Design review: a nanobody against a DUF2384 domain-containing protein from Rheinheimera

The target is a DUF2384 domain-containing protein from the bacterium Rheinheimera; the stretch used here may be only one domain of it. Every structure, contact and outcome below is computed by a structure prediction model, and no assay has tested any of them.

Target sequence: MTKQVKNKTSEAELRNYKAVQFAASNLFDGDMAATHKWLNEPVYGLGDKAPVNMLSSETETQQVLDLIGRLEHGVFS

The site is mostly helical. Target residues S10, E11, E13, L14, Y17, K18, Q21 and F22 form one long strip, continued by S25 and N26. M32, H36, L39, N40 and V52 border it, and T9, G30 and D31 lie in loops. The surface is mixed: greasy and aromatic patches at L14, Y17, F22 and M32, acids at E11 and E13, and a positive charge at K18.

The binder is a nanobody of 115 residues, numbered sequentially along the chain rather than by an antibody scheme.

Starting sequence: QVQLQESGGGLVQPGGSLRLSCAASGSTSKINLMGWYRQPPGKQREWVATITDDDRAFYADSVKGRFAISRDNAKNTVYLQMNDLKPEDTAVYYCNAETLAGESWGQGTQVTVSS

Computed backbone of the complex, before any changes:
């Protein structure tokens, strides 16, 4: 299932934003300045795209969430 | 812990306007999102609009172009400007704030659009 073709679904985009923002803020221990910086600047592991520009596509949103998960596990190990 | 207080509801004729306000207090530095939901008579609560802590705005299709959400970044207050109101906008409007720990809700303010 993919929603990249349907970018007018504001509720889906909000859901994607919420998931990514909450995951990223958890990665940064609630530091919202660091969270917003990470979300708005190009990220190497995402092909130099900013995460906020990947949220209209379910596929790209999942790529962001997967990267956050990898970063979080590395922090714990 | 966040406390929310709505204001600005009332009775208005079709085509009229209202401005809702939601003041947040408590642990407001933890708020990631603030927004508005509404519950029409006899129906389930439905999402209306959300604003992020970096001022991105999202709207339900039914209100897009008629409603505008805004936030004062120096204050913990969000606003919902409602223009061109229709009878189907009649509802109790609830303010919502989201943090990592969960959601907080206001008690609601009644908006009635009736000729």
């Amino acid at each position: 299932m993919t929603k990249q073709v349907k970018n007018k679904t504001s509720e889906a985009e909000l859901r994607n934003y919420k998931a990514v923002q909450f995951a990223a803020s958890n990665l940064f221990d609630g530091d919202m300045a660091a969270t917003h910086k990470w979300l708005n600047e190009p990220v190497y592991g995402l092909g130099d795209k900013a995460p906020v520009n990947m949220l209209s596509s379910e596929t790209e949103t999942q790529q962001v969430l997967d990267l956050i998960g990898r970063l979080e596990h590395g922090v714990f190990s | 812990q966040v406390q929310l207080q709505e204001s600005g509801g009332g009775l208005v004729q079709p085509g009229g306007s209202l401005r809702l306000s939601c003041a947040a207090s408590g642990s407001t530095s933890k708020i990631n999102l603030m927004g508005w939901y509404r519950q029409p008579p006899g129906k389930q609560r439905e999402w209306v609009a959300t604003i992020t802590d970096d001022d991105r705005a999202f709207y339900a299709d039914s209100v897009k172009g008629r409603f505008a959400i805004s936030r004062d970044n120096a204050k913990n207050t969000v606003y919902l400007q409602m223009n061109d109101l229709k009878p189907e906008d009649t509802a109790v409007y609830y303010c919502n704030a989201e943090t990592l720990a969960g959601e907080s809700w206001g008690q609601g303010t009644q908006v009635t659009v009736s000729s």

In the starting model, CDR2 does much of the work. The binder's T52, R56 and F58 lie against target Y17, and D53 and D54 make hydrogen bonds to nearby polar groups. CDR1 places N32 and L33 along the helix from Y17 to F22. In CDR3, E98 forms a salt bridge with K18 and L100 rests on F22. Framework W47 covers L14. Each trial below is compared with the parent sequence, meaning the best design so far.

Trial 1. The edit is D54→N, in CDR2. In the parent sequence, D54 hydrogen-bonds to target Y17. Predicted binding is essentially unchanged, so the parent sequence stays. N54 gives up the Y17 bond and rests on H36 instead. Nearby, the binder's R56 leaves Y17 but gains a salt bridge with target E13, which may offset the loss.

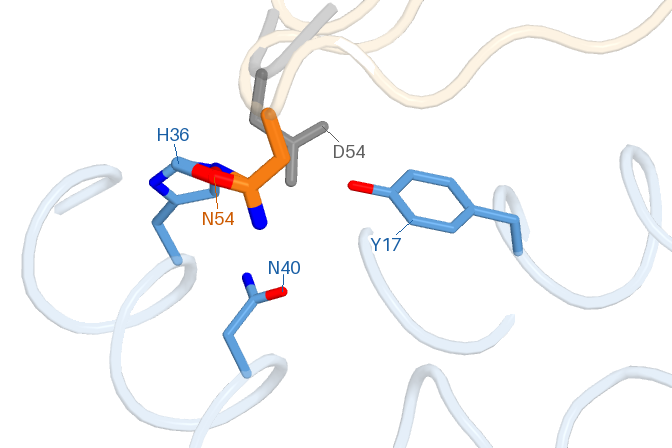
D54→N near target Y17, H36 and N40, with the old side chain in gray, the new one in orange and the target's residues in blue. In every panel, a dashed line is a polar contact in that particular model; the text follows the consensus of the predictions, so the two can differ.

Trial 2. Four CDR2 edits come together: T52→D, D53→G, D54→L and R56→E. The old residues include T52 and R56, both against Y17, with R56 also reaching V52; D53 hydrogen-bonds to Q21 and H36, and D54 to Y17. The set is predicted to be severely damaging, and the parent sequence stays. The model no longer settles on a trustworthy placement, so there are no new contacts to interpret, and the blame cannot be divided among the four.

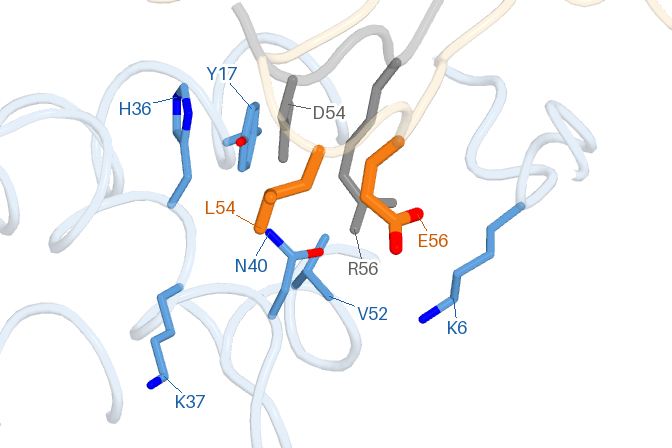
D54→L and R56→E near target K6, Y17, H36, K37, N40 and V52.

Trial 3. The edits are N32→R in CDR1, F58→N in CDR2, and T99→I and L100→V in CDR3. N32 touches Q21, F22 and M32; F58 lies on E13, L14 and Y17; L100 covers F22, with T99 just grazing it. This is a far poorer predicted binder, and the parent sequence is kept. Again no reliable pose emerges. One plausible contributor is F58→N, which puts a small polar group where a large aromatic one met L14 and Y17.

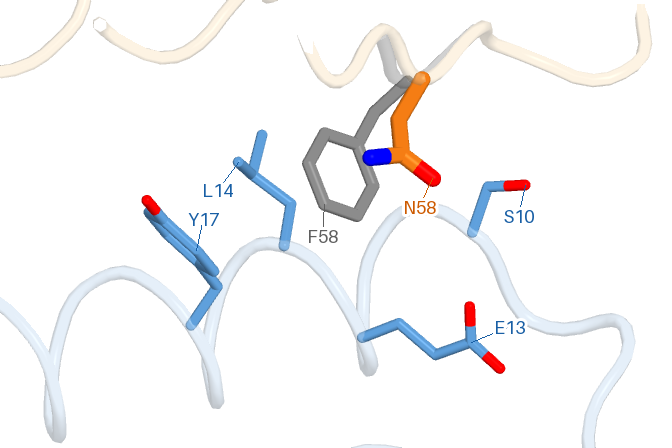
F58→N near target S10, E13, L14 and Y17, with the variant laid onto the earlier design's pose.

Trial 4. L33→Y in CDR1 joins D54→E, F58→L and Y59→H in CDR2. L33 sits on Y17 and K18, D54 bonds to Y17, F58 spans E13, L14 and Y17, and Y59 bonds to S10 through its backbone. Predicted binding is weaker; the parent sequence is retained. Y33 and H59 keep the old contacts, and E54 adds N40 and H36. However, L58 no longer reaches Y17, and E98 loses its salt bridge with K18. Losing that pairing of opposite charges may explain part of the drop, though R56 gains a salt bridge with E13.

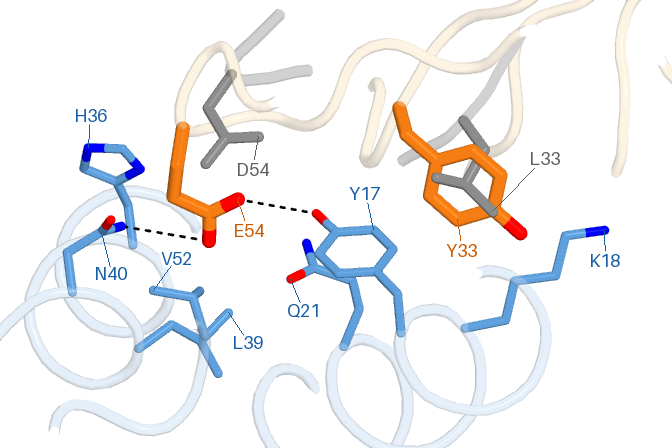
L33→Y and D54→E near target Y17, K18, Q21, H36, L39, N40 and V52.

Trial 5. The edit is D53→T, in CDR2. D53 hydrogen-bonds to target Q21 and H36 and also lies against H36. The edit is predicted to be tolerated, with no real change, and the parent sequence stands. T53 keeps a hydrogen bond to H36 but drops the one to Q21, which suggests that the lost bond counts for little here.

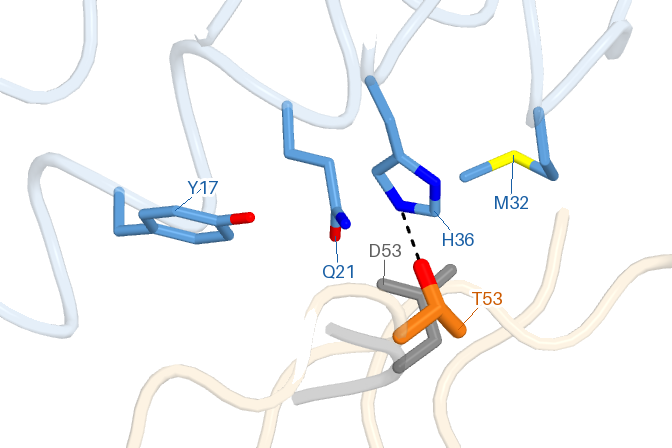
D53→T near target Y17, Q21, M32 and H36.

Trial 6. The same position takes a different edit, D53→A, which replaces the acid and its bonds to Q21 and H36 with a small, nonpolar side chain. The prediction is again level with the parent sequence, which remains. A53 only grazes H36, and N32 loses its contact with F22. Together with D53→T, this suggests that the polar contacts of D53 contribute little to predicted binding.

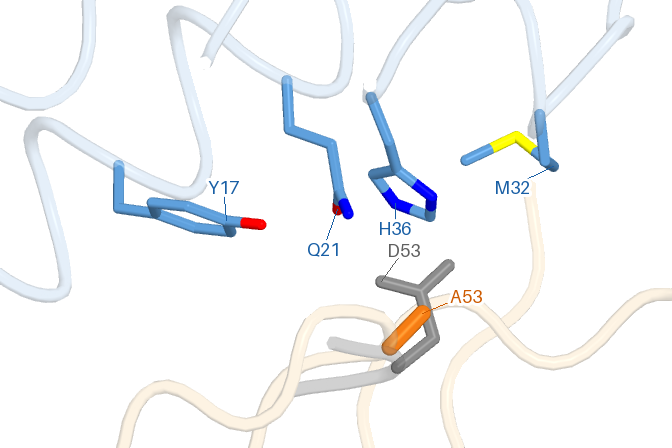
D53→A near target Y17, Q21, M32 and H36.

Trial 7. T50→I, R56→W and Y59→P fall in CDR2, and E98→R in CDR3. T50 touches L14, R56 lies on Y17 and V52, Y59 makes its backbone bond to S10, and E98 pairs with K18. The combination is a poorer predicted binder, so the parent sequence stays. I50 still meets L14, but the whole pose shifts: W56 moves to Q4, K6 and V52 with a hydrogen bond to N40, and P59 loses the S10 bond. R98 now sits close to K18, where two positive charges probably repel.

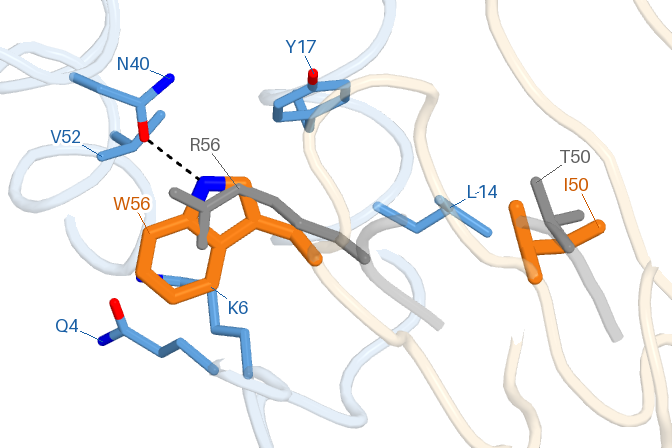
T50→I and R56→W near target Q4, K6, L14, Y17, N40 and V52.

Trial 8. The edit is T52→S, in CDR2. T52 rests against target Y17. Predicted binding is stronger, and the version with S52 becomes the parent sequence. S52 keeps the Y17 contact. Around it, N32 gains a backbone hydrogen bond to Q21, L33 reaches F22, and D54 bonds to H36. The smaller side chain may let its neighbors settle more closely.

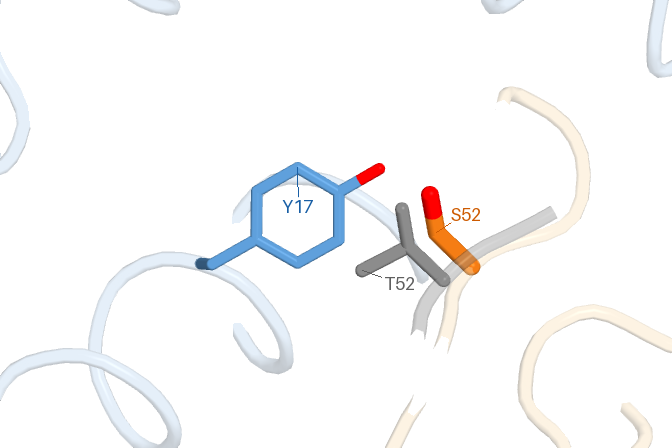
T52→S near target Y17.

Trial 9. The edit is N32→L, in CDR1. In the new parent sequence, N32 makes a backbone hydrogen bond to Q21, side-chain bonds to Q21 and S25, and contacts with Q21, F22 and M32. The swap is predicted to be neutral, and it is not carried forward. L32 retains the backbone bond and lies on F22, S25 and M32. Greasy contact probably makes up for the lost polar bonds.

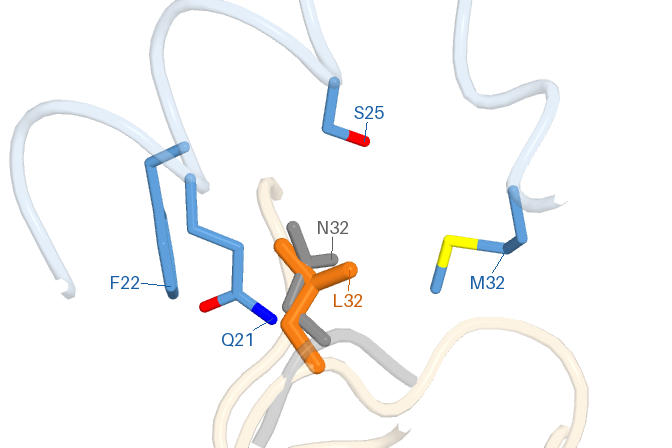
N32→L near target Q21, F22, S25 and M32.

Trial 10. K30→Y and N32→P in CDR1 combine with S52→T in CDR2 and G102→A in CDR3. K30 bonds to the backbone of G30, N32 makes the contacts just described, S52 touches Y17, and G102 has no steady contact. Predicted binding is weaker, and the parent sequence holds. Y30 moves to M32, and P32 keeps contact with Q21 and M32 but none of the hydrogen bonds. T52 still meets Y17, while D54 loses H36. The missing polar bonds in CDR1 are a likely contributor, but the edits are not separated.

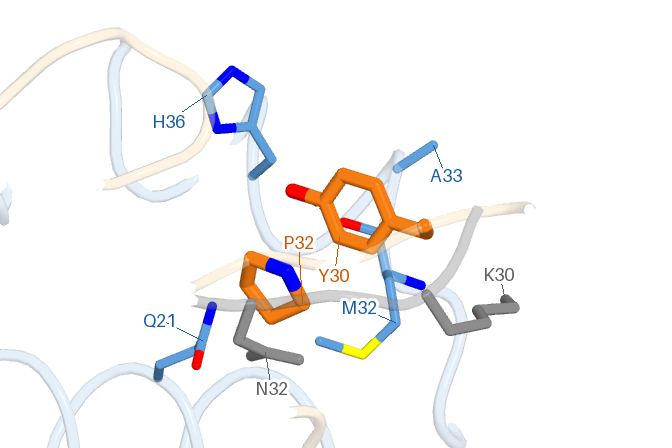
K30→Y and N32→P near target Q21, M32, A33 and H36, with the old binder laid onto the new pose.

Trial 11. The edits are K30→T in CDR1 and R56→M, F58→Y and Y59→P in CDR2. K30 bonds to the backbone of G30, R56 covers Y17 and V52, F58 covers E13, L14 and Y17, and Y59 holds S10 through its backbone. The result is predicted to be much weaker, and the parent sequence stays. The pose shifts. T30 and M56 have no steady contact, Y58 loses Y17, and P59 keeps the S10 bond. Reduced cover over Y17 may be part of the cause.

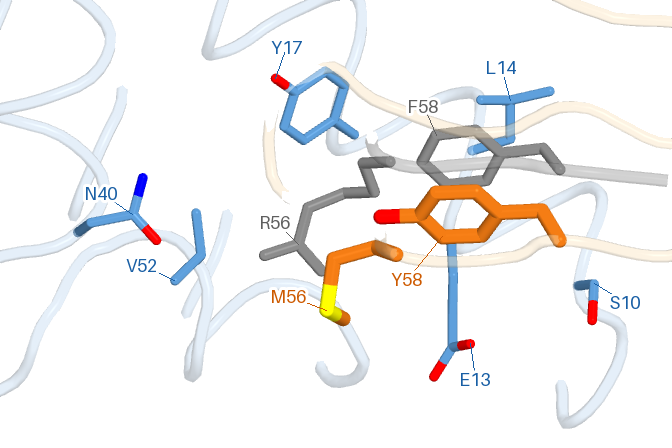
R56→M and F58→Y near target S10, E13, L14, Y17, N40 and V52.

Trial 12. R56→Y and Y59→P in CDR2 are paired with T99→I and L100→P in CDR3. R56 lies on Y17 and V52, Y59 bonds to S10 through its backbone, T99 grazes F22, and L100 rests on F22 and N26. This set is predicted to be damaging, and the parent sequence is unchanged. Y56 and P59 reproduce the old contacts, but I99 and P100 touch nothing steadily, and N32 loses F22 and its backbone bond to Q21. The loss of greasy cover on F22 is the likeliest reason.

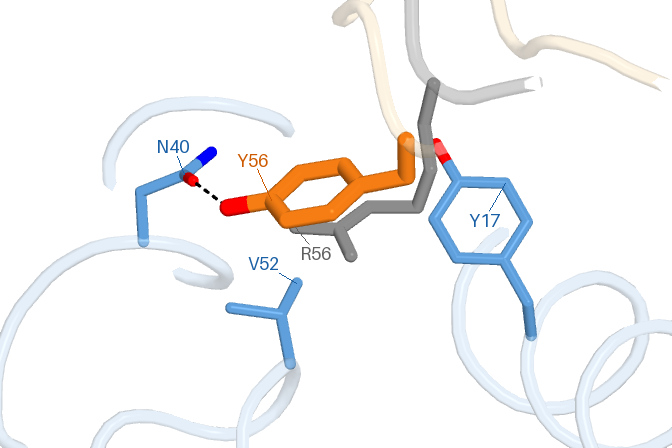
R56→Y near target Y17, N40 and V52.

Trial 13. K30→F in CDR1, S52→N and F58→E in CDR2, and L100→I in CDR3 are made together. They replace the bond to G30, the S52 contact with Y17, the F58 contacts with E13, L14 and Y17, and the L100 contacts with F22 and N26. Predicted binding falls drastically, leaving the parent sequence in place. The model offers no dependable pose. E58 would bring a negative charge toward target E13, so repulsion there is a reasonable suspicion.

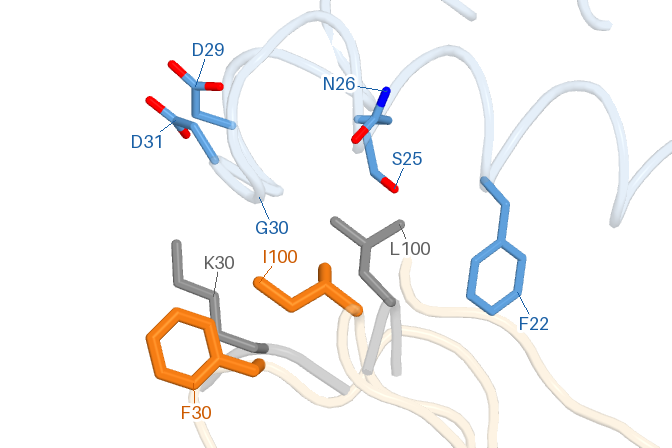
K30→F and L100→I near target F22, S25, N26, D29, G30 and D31, with the variant laid onto the earlier design's pose.

Trial 14. N32→L in CDR1 comes with S52→T and D54→S in CDR2 and L100→Q in CDR3. N32 bonds to Q21 and S25, S52 touches Y17, D54 bonds to Y17 and H36, and L100 lies on F22 and N26. The variant is a poorer predicted binder than the parent sequence, which stays. L32 and T52 keep their greasy and aromatic neighbors, but S54 loses both hydrogen bonds. Q100 bonds to S25 and leaves F22, for which a polar side chain is probably a poorer partner. N32→L alone is neutral, so the decline likely comes from the other edits or the combination.

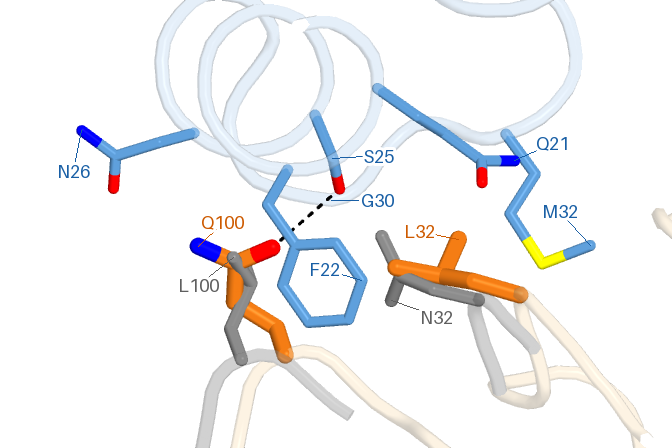
N32→L and L100→Q near target Q21, F22, S25, N26, G30 and M32.

Trial 15. The edits are S29→W in CDR1, D54→T and F58→L in CDR2, and E98→Q in CDR3. S29 grazes M32, D54 bonds to Y17 and H36, F58 covers E13, L14 and Y17, and E98 pairs with K18. The set is predicted to be highly damaging; the parent sequence remains. No pose can be trusted. Q98 carries no charge and so cannot form the salt bridge with K18, which may contribute.

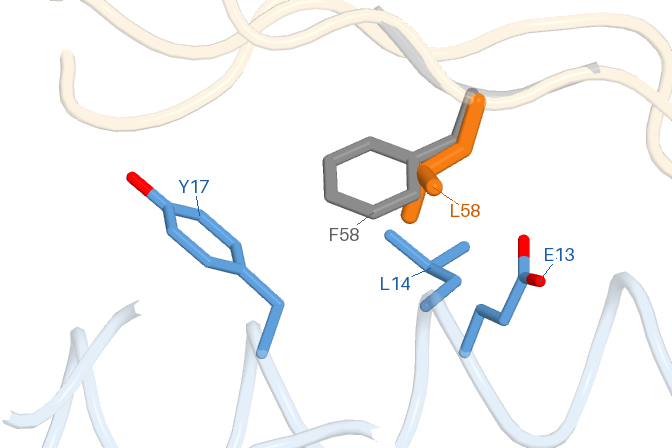
F58→L near target E13, L14 and Y17, with the variant laid onto the earlier design's pose.

Trial 16. L33→M in CDR1, R56→S in CDR2, and T99→M and L100→Q in CDR3 are combined. L33 lies on Y17, K18 and F22, R56 on Y17 and V52, and L100 on F22 and N26, while T99 grazes F22. Compared with the parent sequence, which is kept, predicted binding is far weaker. The placement is again unreliable, and the contacts do not show which edit matters. The short S56 probably cannot cover what R56 covers.

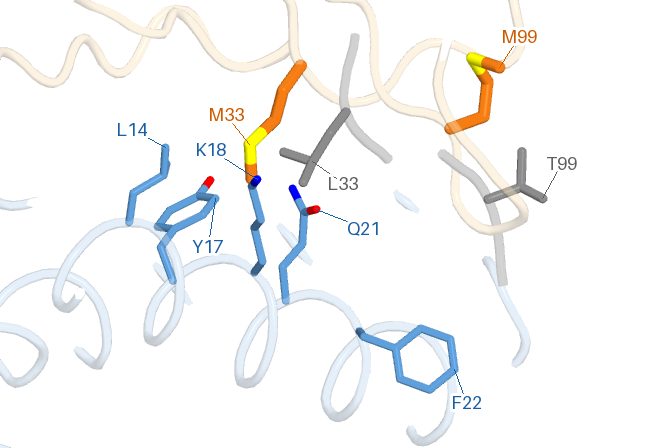
L33→M and T99→M near target L14, Y17, K18, Q21 and F22.

Trial 17. N32→L and L33→N in CDR1 join D53→F and Y59→N in CDR2. N32 bonds to Q21 and S25, L33 lies on Y17, K18 and F22, D53 bonds to H36, and Y59 holds S10 through its backbone. The combination is predicted to be strongly advantageous and becomes the parent sequence. F53 now spans Q21, M32, T35, H36 and L39; L32 covers Q21, F22, S25 and M32; N33 bonds to Q21; and N59 keeps the backbone bond to S10. The large aromatic F53 meeting greasy M32 and L39 is a likely contributor, but its share is not isolated.

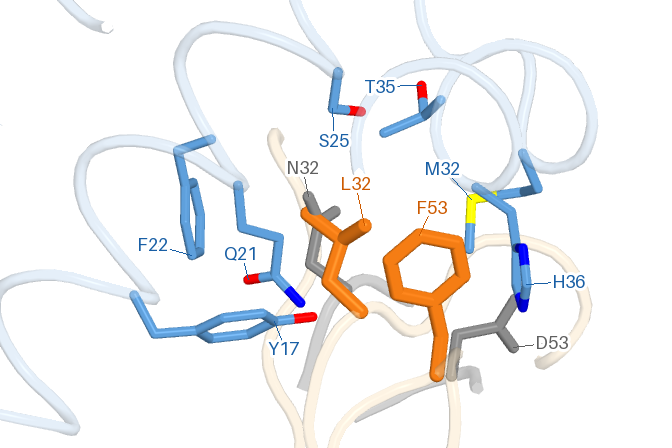
N32→L and D53→F near target Y17, Q21, F22, S25, M32, T35 and H36.

That last variant is the best overall. It is predicted to bind far more strongly than the starting design, with a confident interface, and differs from it by N32→L, L33→N, T52→S, D53→F and Y59→N.

Final sequence: QVQLQESGGGLVQPGGSLRLSCAASGSTSKILNMGWYRQPPGKQREWVATISFDDRAFNADSVKGRFAISRDNAKNTVYLQMNDLKPEDTAVYYCNAETLAGESWGQGTQVTVSS

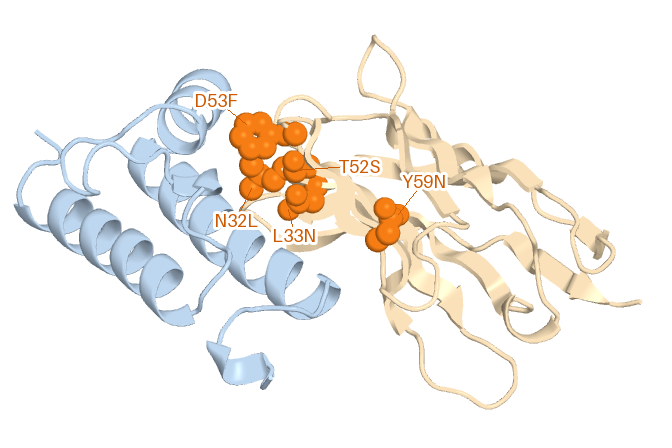
The whole final complex, with the target in pale blue, the binder in pale orange and the side chains that differ from the start as orange spheres.

What this target wants from a binder, as far as the predictions show, is a greasy and aromatic core with polar and charged contacts around it. Against L14 and Y17, they favor keeping W47 and F58; every replacement tried at 58 (N, L, Y, E) came in a losing set, though never alone. Position 52 favors a small serine: T52→S is the clearest single gain, and the sets that changed S52 all lost.

Across Q21, F22 and M32, leucine at 32 is acceptable alone and part of the best combination. Position 53 tolerates losing its acid, and phenylalanine there belongs to the winning set. L100 is best left greasy, since V, I, P and Q all appeared in losing sets. At 98, an acid suits K18; avoid a positive charge there. R56 is also worth keeping, because no replacement has appeared in a successful set.

At 59 the backbone makes the contact with S10, so the side chain seems freer, with asparagine the best supported choice. Avoid an acid at 58, near E13, and avoid changing several core contacts at once. Most of these lessons come from grouped edits, so single edits at 33, 53, 58 and 100 would be the most informative next comparisons.